# Refining a minibinder against a sterol-binding domain protein

The target is a sterol-binding domain protein from Thermotogae: MRKKRRCDMTIREALNKMKERFDPEKLAGFEGTFAFEIRDGDPESFAISVKDGSLTIKEEEEAEDANCKIITDLDTFEAIMDGRKSAVTAFMLGKLKVKGDMNYAIRMNSIFFE

The starting binder has 77 residues: NMDREEALRLIKELEERFGKASPETFIGLNELRSIARKGSKKDVELLLKYLKKAVKAKSYKEVMRIFKKFLKEYDAQ

This is the structural model for those sequences.
């Protein structure tokens, strides 16, 4: 039986805090699905869908219809979610990769981290 | 603080000169602006050092190289 570390709980806790941090006014009129691949994460794949002012998290699923895909490692993801590092800085330094429509990634960053 | 105001002025100058040169330049300027507004005094001092070099650049590619050097140092803290 594998023992889960406290850092494994960080992804689930960070996602819940993301749901608490969003600005409803910024979310109005926005819809999109974001796939995530987090190297060394638990889960390593999940999706976030935003629709009708609501955010839905689908753990351990690959969203086939995602508007963009965010690819990074666990350390970078945790730092961004904890507010210790900027997602934009990580992208510019090559620590975070975006596939698909970049405008969706820019909008998500504005909604959840600005 | 005067450092923060000066950093914002230099970012505006760079935006006017290079803000439409590439999507990456636009994104980078917005990131530097966020750091100037929300960063610590130490972060702003470091940023201002690099901004003073960037305003002397003659091309957006040199500006982006300077931005990435700053971001690498800022991120390492």
């Amino acid at each position: 039986m594998r023992k889960k570390r406290r850092c494994d709980m960080t992804i689930r806790e960070a996602l819940n805090k993301m749901k608490e941090r969003f600005d409803p006014e910024k979310l109005a009129g926005f819809e999109g699905t974001f796939a995530f691949e987090i190297r060394d994460g638990d889960p390593e794949s999940f999706a976030i869908s935003v629709k009708d002012g609501s955010l839905t998290i689908k753990e351990e699923e690959e969203a086939e219809d995602a508007n963009c895909k965010i690819i990074t490692d666990l350390d970078t993801f945790e730092a961004i979610m904890d507010g210790r590092k900027s997602a934009v800085t990580a992208f510019m330094l090559g620590k975070l990769k975006v596939k698909g429509d970049m405008n969706y990634a820019i909008r998500m960053n504005s909604i959840f981290f600005e | 603080n005067m450092d923060r105001e000066e950093a914002l002025r230099l970012i505006k100058e760079l935006e006017e000169r290079f803000g439409k040169a590439s999507p990456e330049t636009f994104i980078g300027l917005n990131e530097l602006r966020s750091i100037a507004r929300k960063g610590s005094k130490k972060d702003v001092e470091l940023l201002l050092k690099y901004l003073k070099k960037a305003v002397k650049a003659k091309s957006y590619k040199e500006v982006m190289r300077i931005f990435k050097k700053f971001l690498k140092e800022y991120d390492a803290q």

The target site is mostly helical. It includes the hydrophobic V88, F91, M92, L93, M102, I106 and F113, the polar T89, N103 and N109, and the loop residues K85 and S86.

The binder initially meets it with two helices. From helix 2, I27 rests on the target's I106, while E31 hydrogen-bonds to the target's S86 and T89 and lies against V88. From helix 4, L71 covers the target's T89, M92 and L93, while D75 forms salt bridges with the target's K85 and K95 and touches T89 and L93.

Nothing here is measured: all structures and binding effects are computed predictions.

## Step 1: E31R

If I had to sum up the prediction for E31R in two words, they would be "far worse". The binder's glutamate accepts hydrogen bonds from the target's S86 and T89. Arginine is longer, oppositely charged and a donor, so it probably cannot take over that role. No reliable bound pose emerges, and the starting design stays.

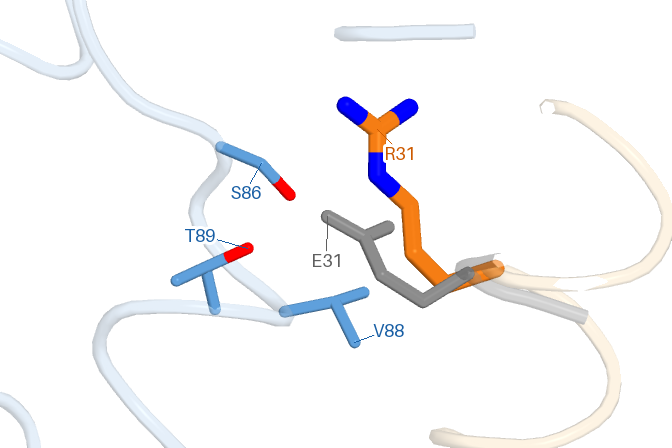
E31R beside the target's S86, V88 and T89, with the old side chain gray, the new one orange and target residues blue. Dashes in these pictures mark polar contacts in a single prediction; only those that persist from model to model count as bonds in the text.

## Step 2: G28V, S34K, K68R and L71F

The variant with G28V, S34K, K68R and L71F may well bind more tightly than the starting design, by prediction. The binder's V28 and R68 both settle against the target's M92, which their predecessors only grazed. F71 keeps the target's T89 and M92 but leaves L93, and K34 brushes the target's F113.

Elsewhere, the binder's F26 gains the target's I106 and I27 gains N109, while the E31 bond to T89 and the D75 bridge to K95 disappear. Better burial of the oily M92 may outweigh these losses, though no single replacement can be credited. All four carry forward.

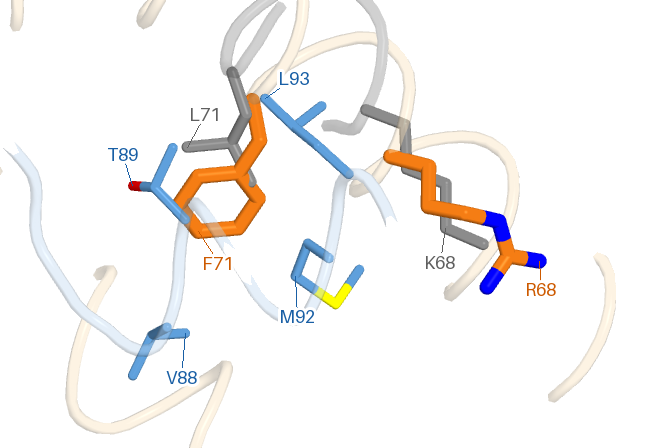
L71F and K68R with the target's V88, T89, M92 and L93.

## Step 3: T25V, F26Q, L48A and S59T

Four changes are made to the binder: T25V, F26Q, L48A and S59T. The predicted outcome for binding is essentially no change. Binder positions 25, 48 and 59 have no lasting target contact before or after. Q26 gives up the phenylalanine's contact with the target's I106, and I27 loses the target's N109, which suggests that both contacts are dispensable here. None of the four is kept.

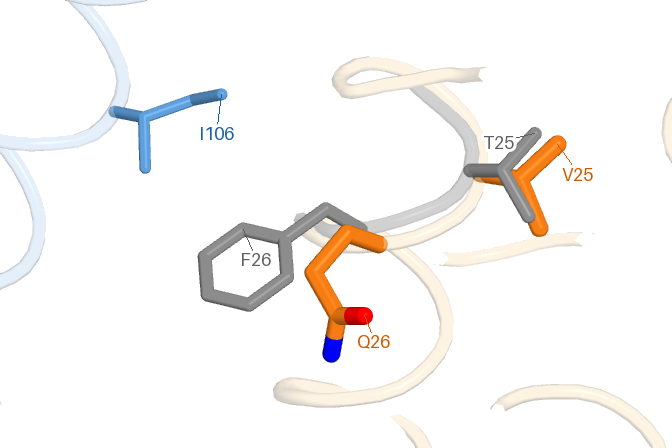
F26Q and T25V near the target's I106.

## Step 4: E24G, F26I, F71I and D75S

In the calculations, E24G, F26I, F71I and D75S together are predicted to weaken binding greatly, leaving no dependable pose. All four original residues touch the target. Glycine removes the side chain lying on the target's F91 and can loosen a helix, both aromatic rings go, and serine cannot form a salt bridge with the target's K85. Any of these could contribute, and the set is dropped.

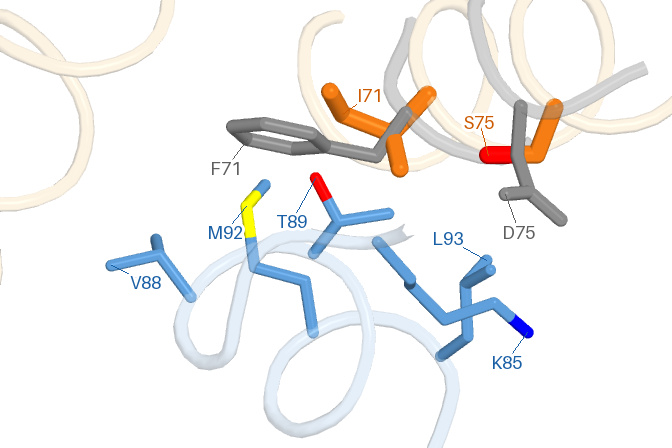
F71I and D75S with the target's K85, V88, T89, M92 and L93.

## Step 5: F26V, V28L, E31I and K34T

For F26V, V28L, E31I and K34T, my summary of the prediction is "much worse". The variant cannot be placed on the target with confidence. Isoleucine at binder position 31 cannot hydrogen-bond to the target's S86, a plausible cause given step 1, although the other replacements may share the blame. We keep the step 2 design.

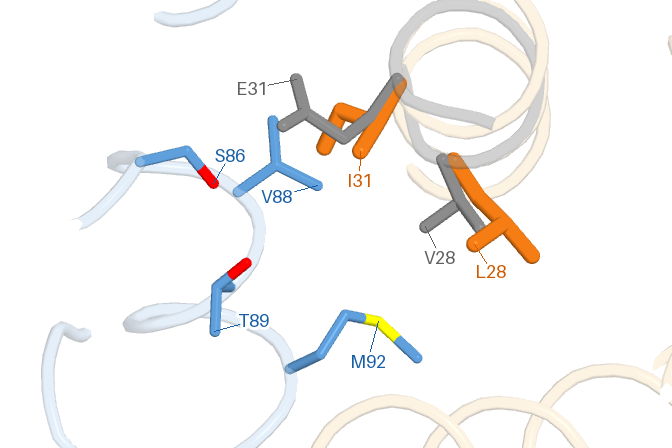
E31I and V28L, laid onto the earlier design's pose, with the target's S86, V88, T89 and M92.

## Step 6: V28M, E31L, K72L and D75A

Taken together, V28M, E31L, K72L and D75A are expected to bind far less tightly than the best design so far. Again there is no trustworthy pose. The new side chains are all nonpolar, and the binder loses both carboxylates that pair with the target's K85 and S86. Extra hydrophobic surface apparently does not compensate, so the variant is discarded.

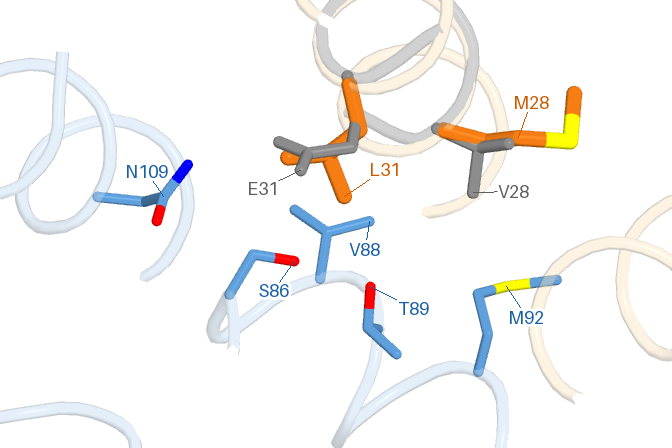
E31L and V28M, laid onto the earlier design's pose, with the target's S86, V88, T89, M92 and N109.

## Step 7: D75E

One change is made to the binder: D75E. The computed outcome for binding is a decline. Glutamate preserves the salt bridge with the target's K85 and the contact with L93, but loses T89, while the binder's F71 picks up the target's L93. Since the charge is the same, the shorter aspartate probably just fits better. D75 stays.

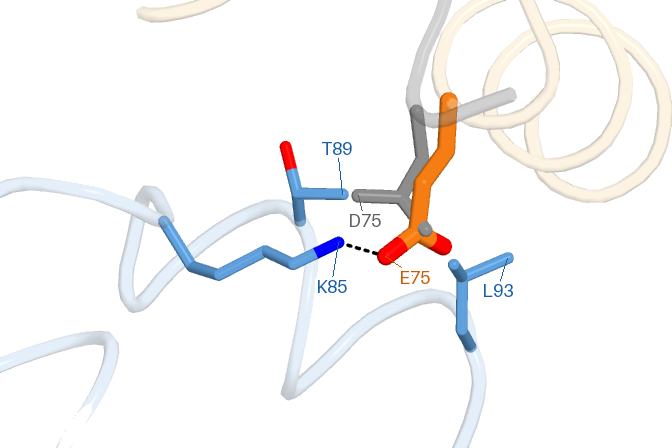
D75E with the target's K85, T89 and L93.

## Step 8: I27F

In the calculations, I27F is predicted to strengthen binding. The binder's isoleucine touches the target's V88, I106 and N109. Phenylalanine keeps these and reaches A87, F91 and M102 as well, and the binder's F71 gains the target's V88. The larger ring appears to fill a hydrophobic hollow that isoleucine only partly occupies. This lone replacement earns the credit and carries forward.

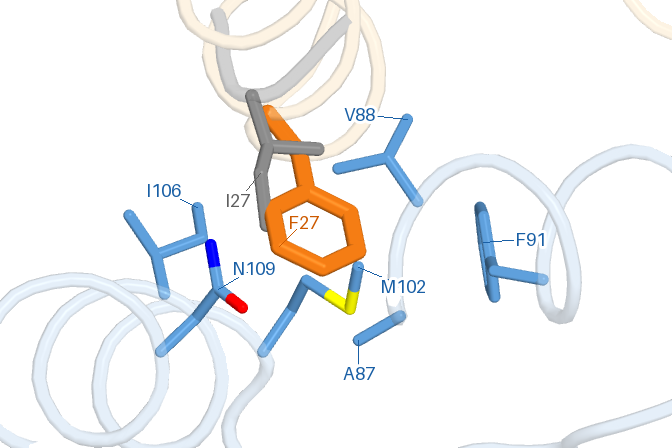
I27F among the target's A87, V88, F91, M102, I106 and N109.

## Step 9: E24K, N30L and L32F

Summing up E24K, N30L and L32F in a word, the prediction is "better". The binder's E24 lies only on the target's F91, whereas K24 extends across F91, M92 and M102. Lysine's long hydrocarbon stem can cover such a surface while its charged tip stays in water.

The binder's L30 just grazes the target's I106, F32 makes no lasting contact, and F71 regains the target's L93. K24 is the most visible contributor, but this step does not isolate it. All three carry forward.

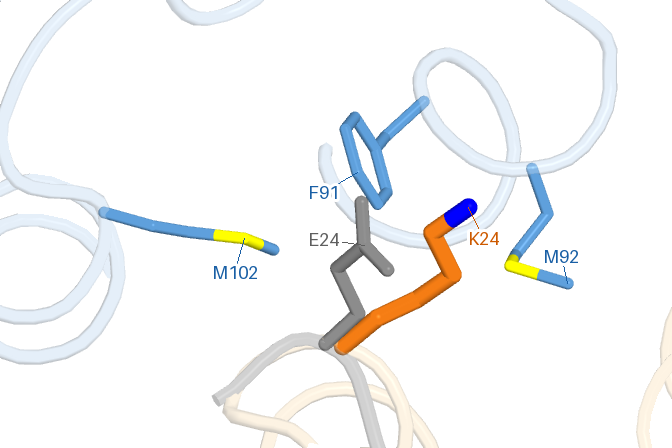
E24K with the target's F91, M92 and M102.

## Step 10: E31T

Taken alone, E31T is predicted to bind much less tightly than the best design so far. Threonine still touches the target's V88, but the hydrogen bond to S86 is gone, and the binder's F27 slips off the target's F91. A polar group is apparently not enough: reach and charge probably matter too. E31 stays.

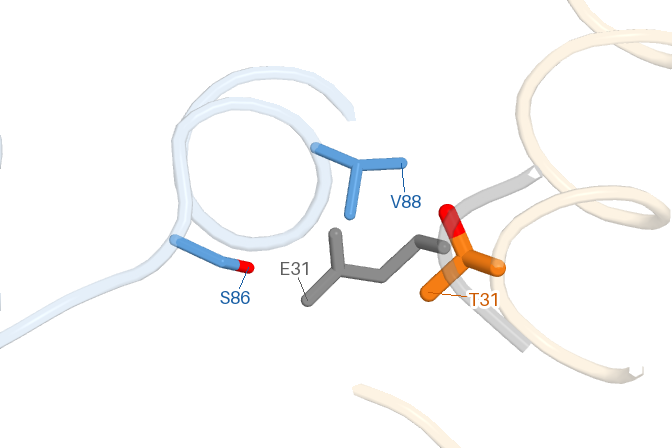
E31T with the target's S86 and V88.

## Step 11: E31Q, R68M and F71I

Three changes are made to the binder: E31Q, R68M and F71I. The modelled outcome for binding is a steep decline. Glutamine has glutamate's length without its charge, and it keeps the target's V88 but loses the bond to S86. I71 loses the target's V88, and the binder's M64 leaves the target's M92.

New contacts from the binder's M68 and K72, to the target's M92 and L93 respectively, do not rescue it. The result fits a need for a carboxylate at position 31 without proving it, and the variant is dropped.

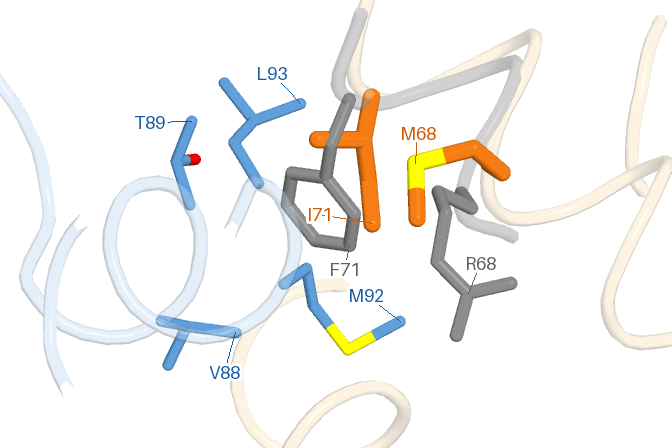
F71I and R68M with the target's V88, T89, M92 and L93.

## Step 12: K42R

In the calculations, K42R is predicted to leave binding about the same. This position is on the binder's helix 3, where neither side chain holds a contact with the target. Exchanging one positive residue for another away from the interface would be expected to do little. K42 stays.

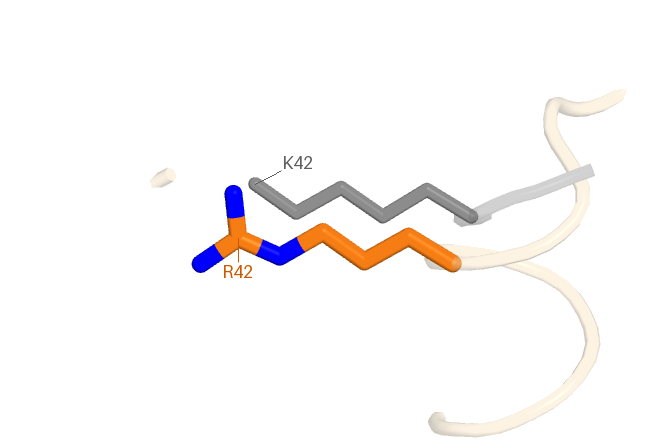
K42R, with no target residue close enough to be drawn.

## Step 13: P23G, E31V and F71V

My short summary of the prediction for P23G, E31V and F71V is "far worse", with no credible pose. The binder loses the proline ring resting on the target's M102, the carboxylate bonded to S86, and much of the side chain spanning V88, T89, M92 and L93. With three contact points trimmed at once, the cause cannot be assigned. None is kept.

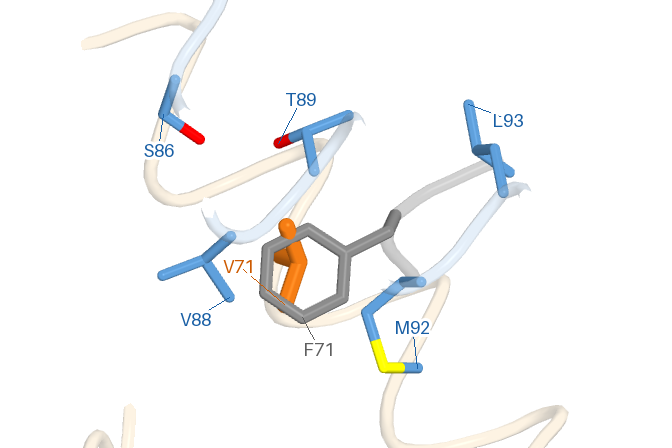
F71V with the target's S86, V88, T89, M92 and L93.

## Step 14: F27I, K34P, F71W and D75T

Taken together, F27I, K34P, F71W and D75T are expected to bind far more weakly than the best design so far, and their pose is uncertain. F27I reverses step 8. The binder's K34 by now hydrogen-bonds to the backbone of the target's F113, and proline would lose that bond and could bend helix 2. Tryptophan may be too bulky, and threonine has no charge to offer the target's K85. The set is discarded.

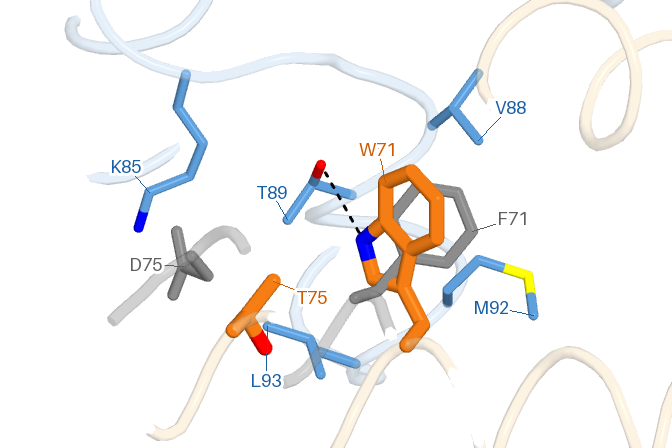
F71W and D75T with the target's K85, V88, T89, M92 and L93.

## Step 15: K24I

One change is made to the binder: K24I. The predicted outcome for binding is a decline. Isoleucine keeps the target's F91 but misses M92 and M102, and the binder's F27 loses F91. Although more hydrophobic than lysine, isoleucine is shorter and branched, which suggests that reach matters more here. K24 stays.

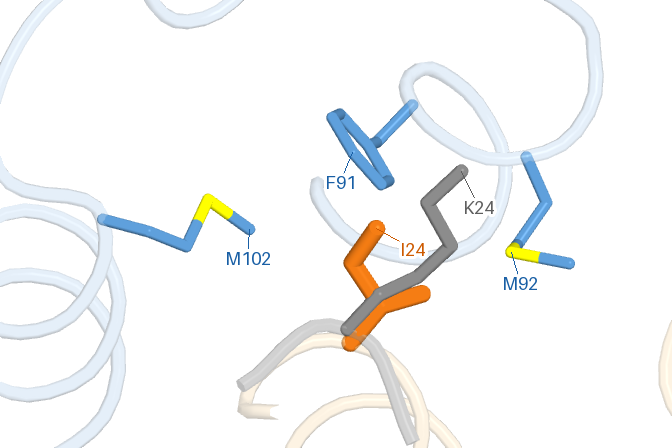
K24I with the target's F91, M92 and M102.

## Step 16: K24A, F27Y, F71Y and K72Q

In the calculations, K24A, F27Y, F71Y and K72Q together are predicted to weaken binding sharply. The binder's A24 retains only the target's F91, Y27 retains only I106, and F26 loses I106. On helix 4, Y71 keeps the phenylalanine's contacts and Q72 settles on the target's L93.

The lost contacts thus belong to helix 2. Tyrosine's hydroxyl may suit the hydrophobic hollow poorly, but shortening K24 could also be responsible. None is kept.

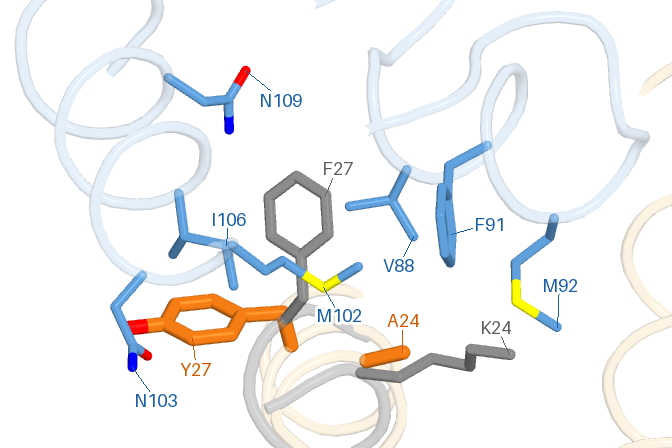
F27Y and K24A with the target's V88, F91, M92, M102, N103, I106 and N109.

## Step 17: F26M, F27I, K34G and F71Y

For F26M, F27I, K34G and F71Y, the prediction in a word is "worse". The binder's I27 holds the target's V88 and I106 but gives up F91, M102 and N109. M26 loses the target's I106, G34 loses the bond to F113, and Y71 again preserves its contacts. The smaller side chain at position 27 is a likely contributor, in line with step 8. The variant is dropped.

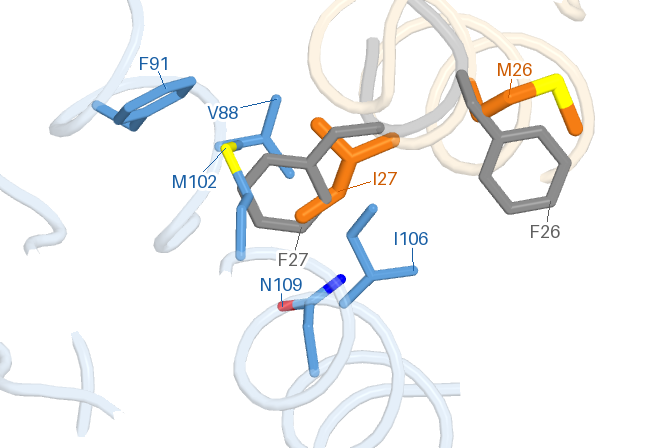
F27I and F26M with the target's V88, F91, M102, I106 and N109.

## The final design

The best design overall comes from step 9 and carries E24K, I27F, G28V, N30L, L32F, S34K, K68R and L71F. It is predicted to bind far better than the start, with a confidently modelled interface.

Its sequence is: NMDREEALRLIKELEERFGKASPKTFFVLLEFRKIARKGSKKDVELLLKYLKKAVKAKSYKEVMRIFRKFFKEYDAQ

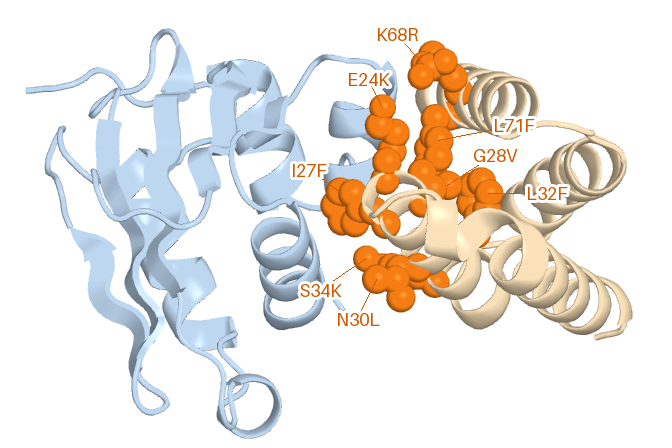
The whole final complex, with the target pale blue, the binder pale orange and side chains that differ from the start as orange spheres.

## What this target wants from a binder

The predictions favor broad coverage of the target's hydrophobic surface. At binder position 27, phenylalanine spans the target's V88, F91, M102, I106 and N109 and outperforms isoleucine. At position 24, a long lysine reaches the target's F91, M92 and M102. The binder's F71 covers the target's V88, T89, M92 and L93, though it is never varied alone. Supporting contacts come from the binder's V28 and M64 on the target's M92, P23 on M102 and K34 on the F113 backbone, while F26 seems less important.

They also favor two acidic anchors beside that surface: glutamate at binder position 31 for the target's S86, and the short aspartate at position 75 for the target's K85. Every variant that replaces E31 fares far worse, and even glutamate at 75 is predicted to weaken binding.

The predictions argue against trading these anchors for neutral or positive residues and against shortening positions 24 and 27. They give little reason to expect gains from conservative replacements away from the interface.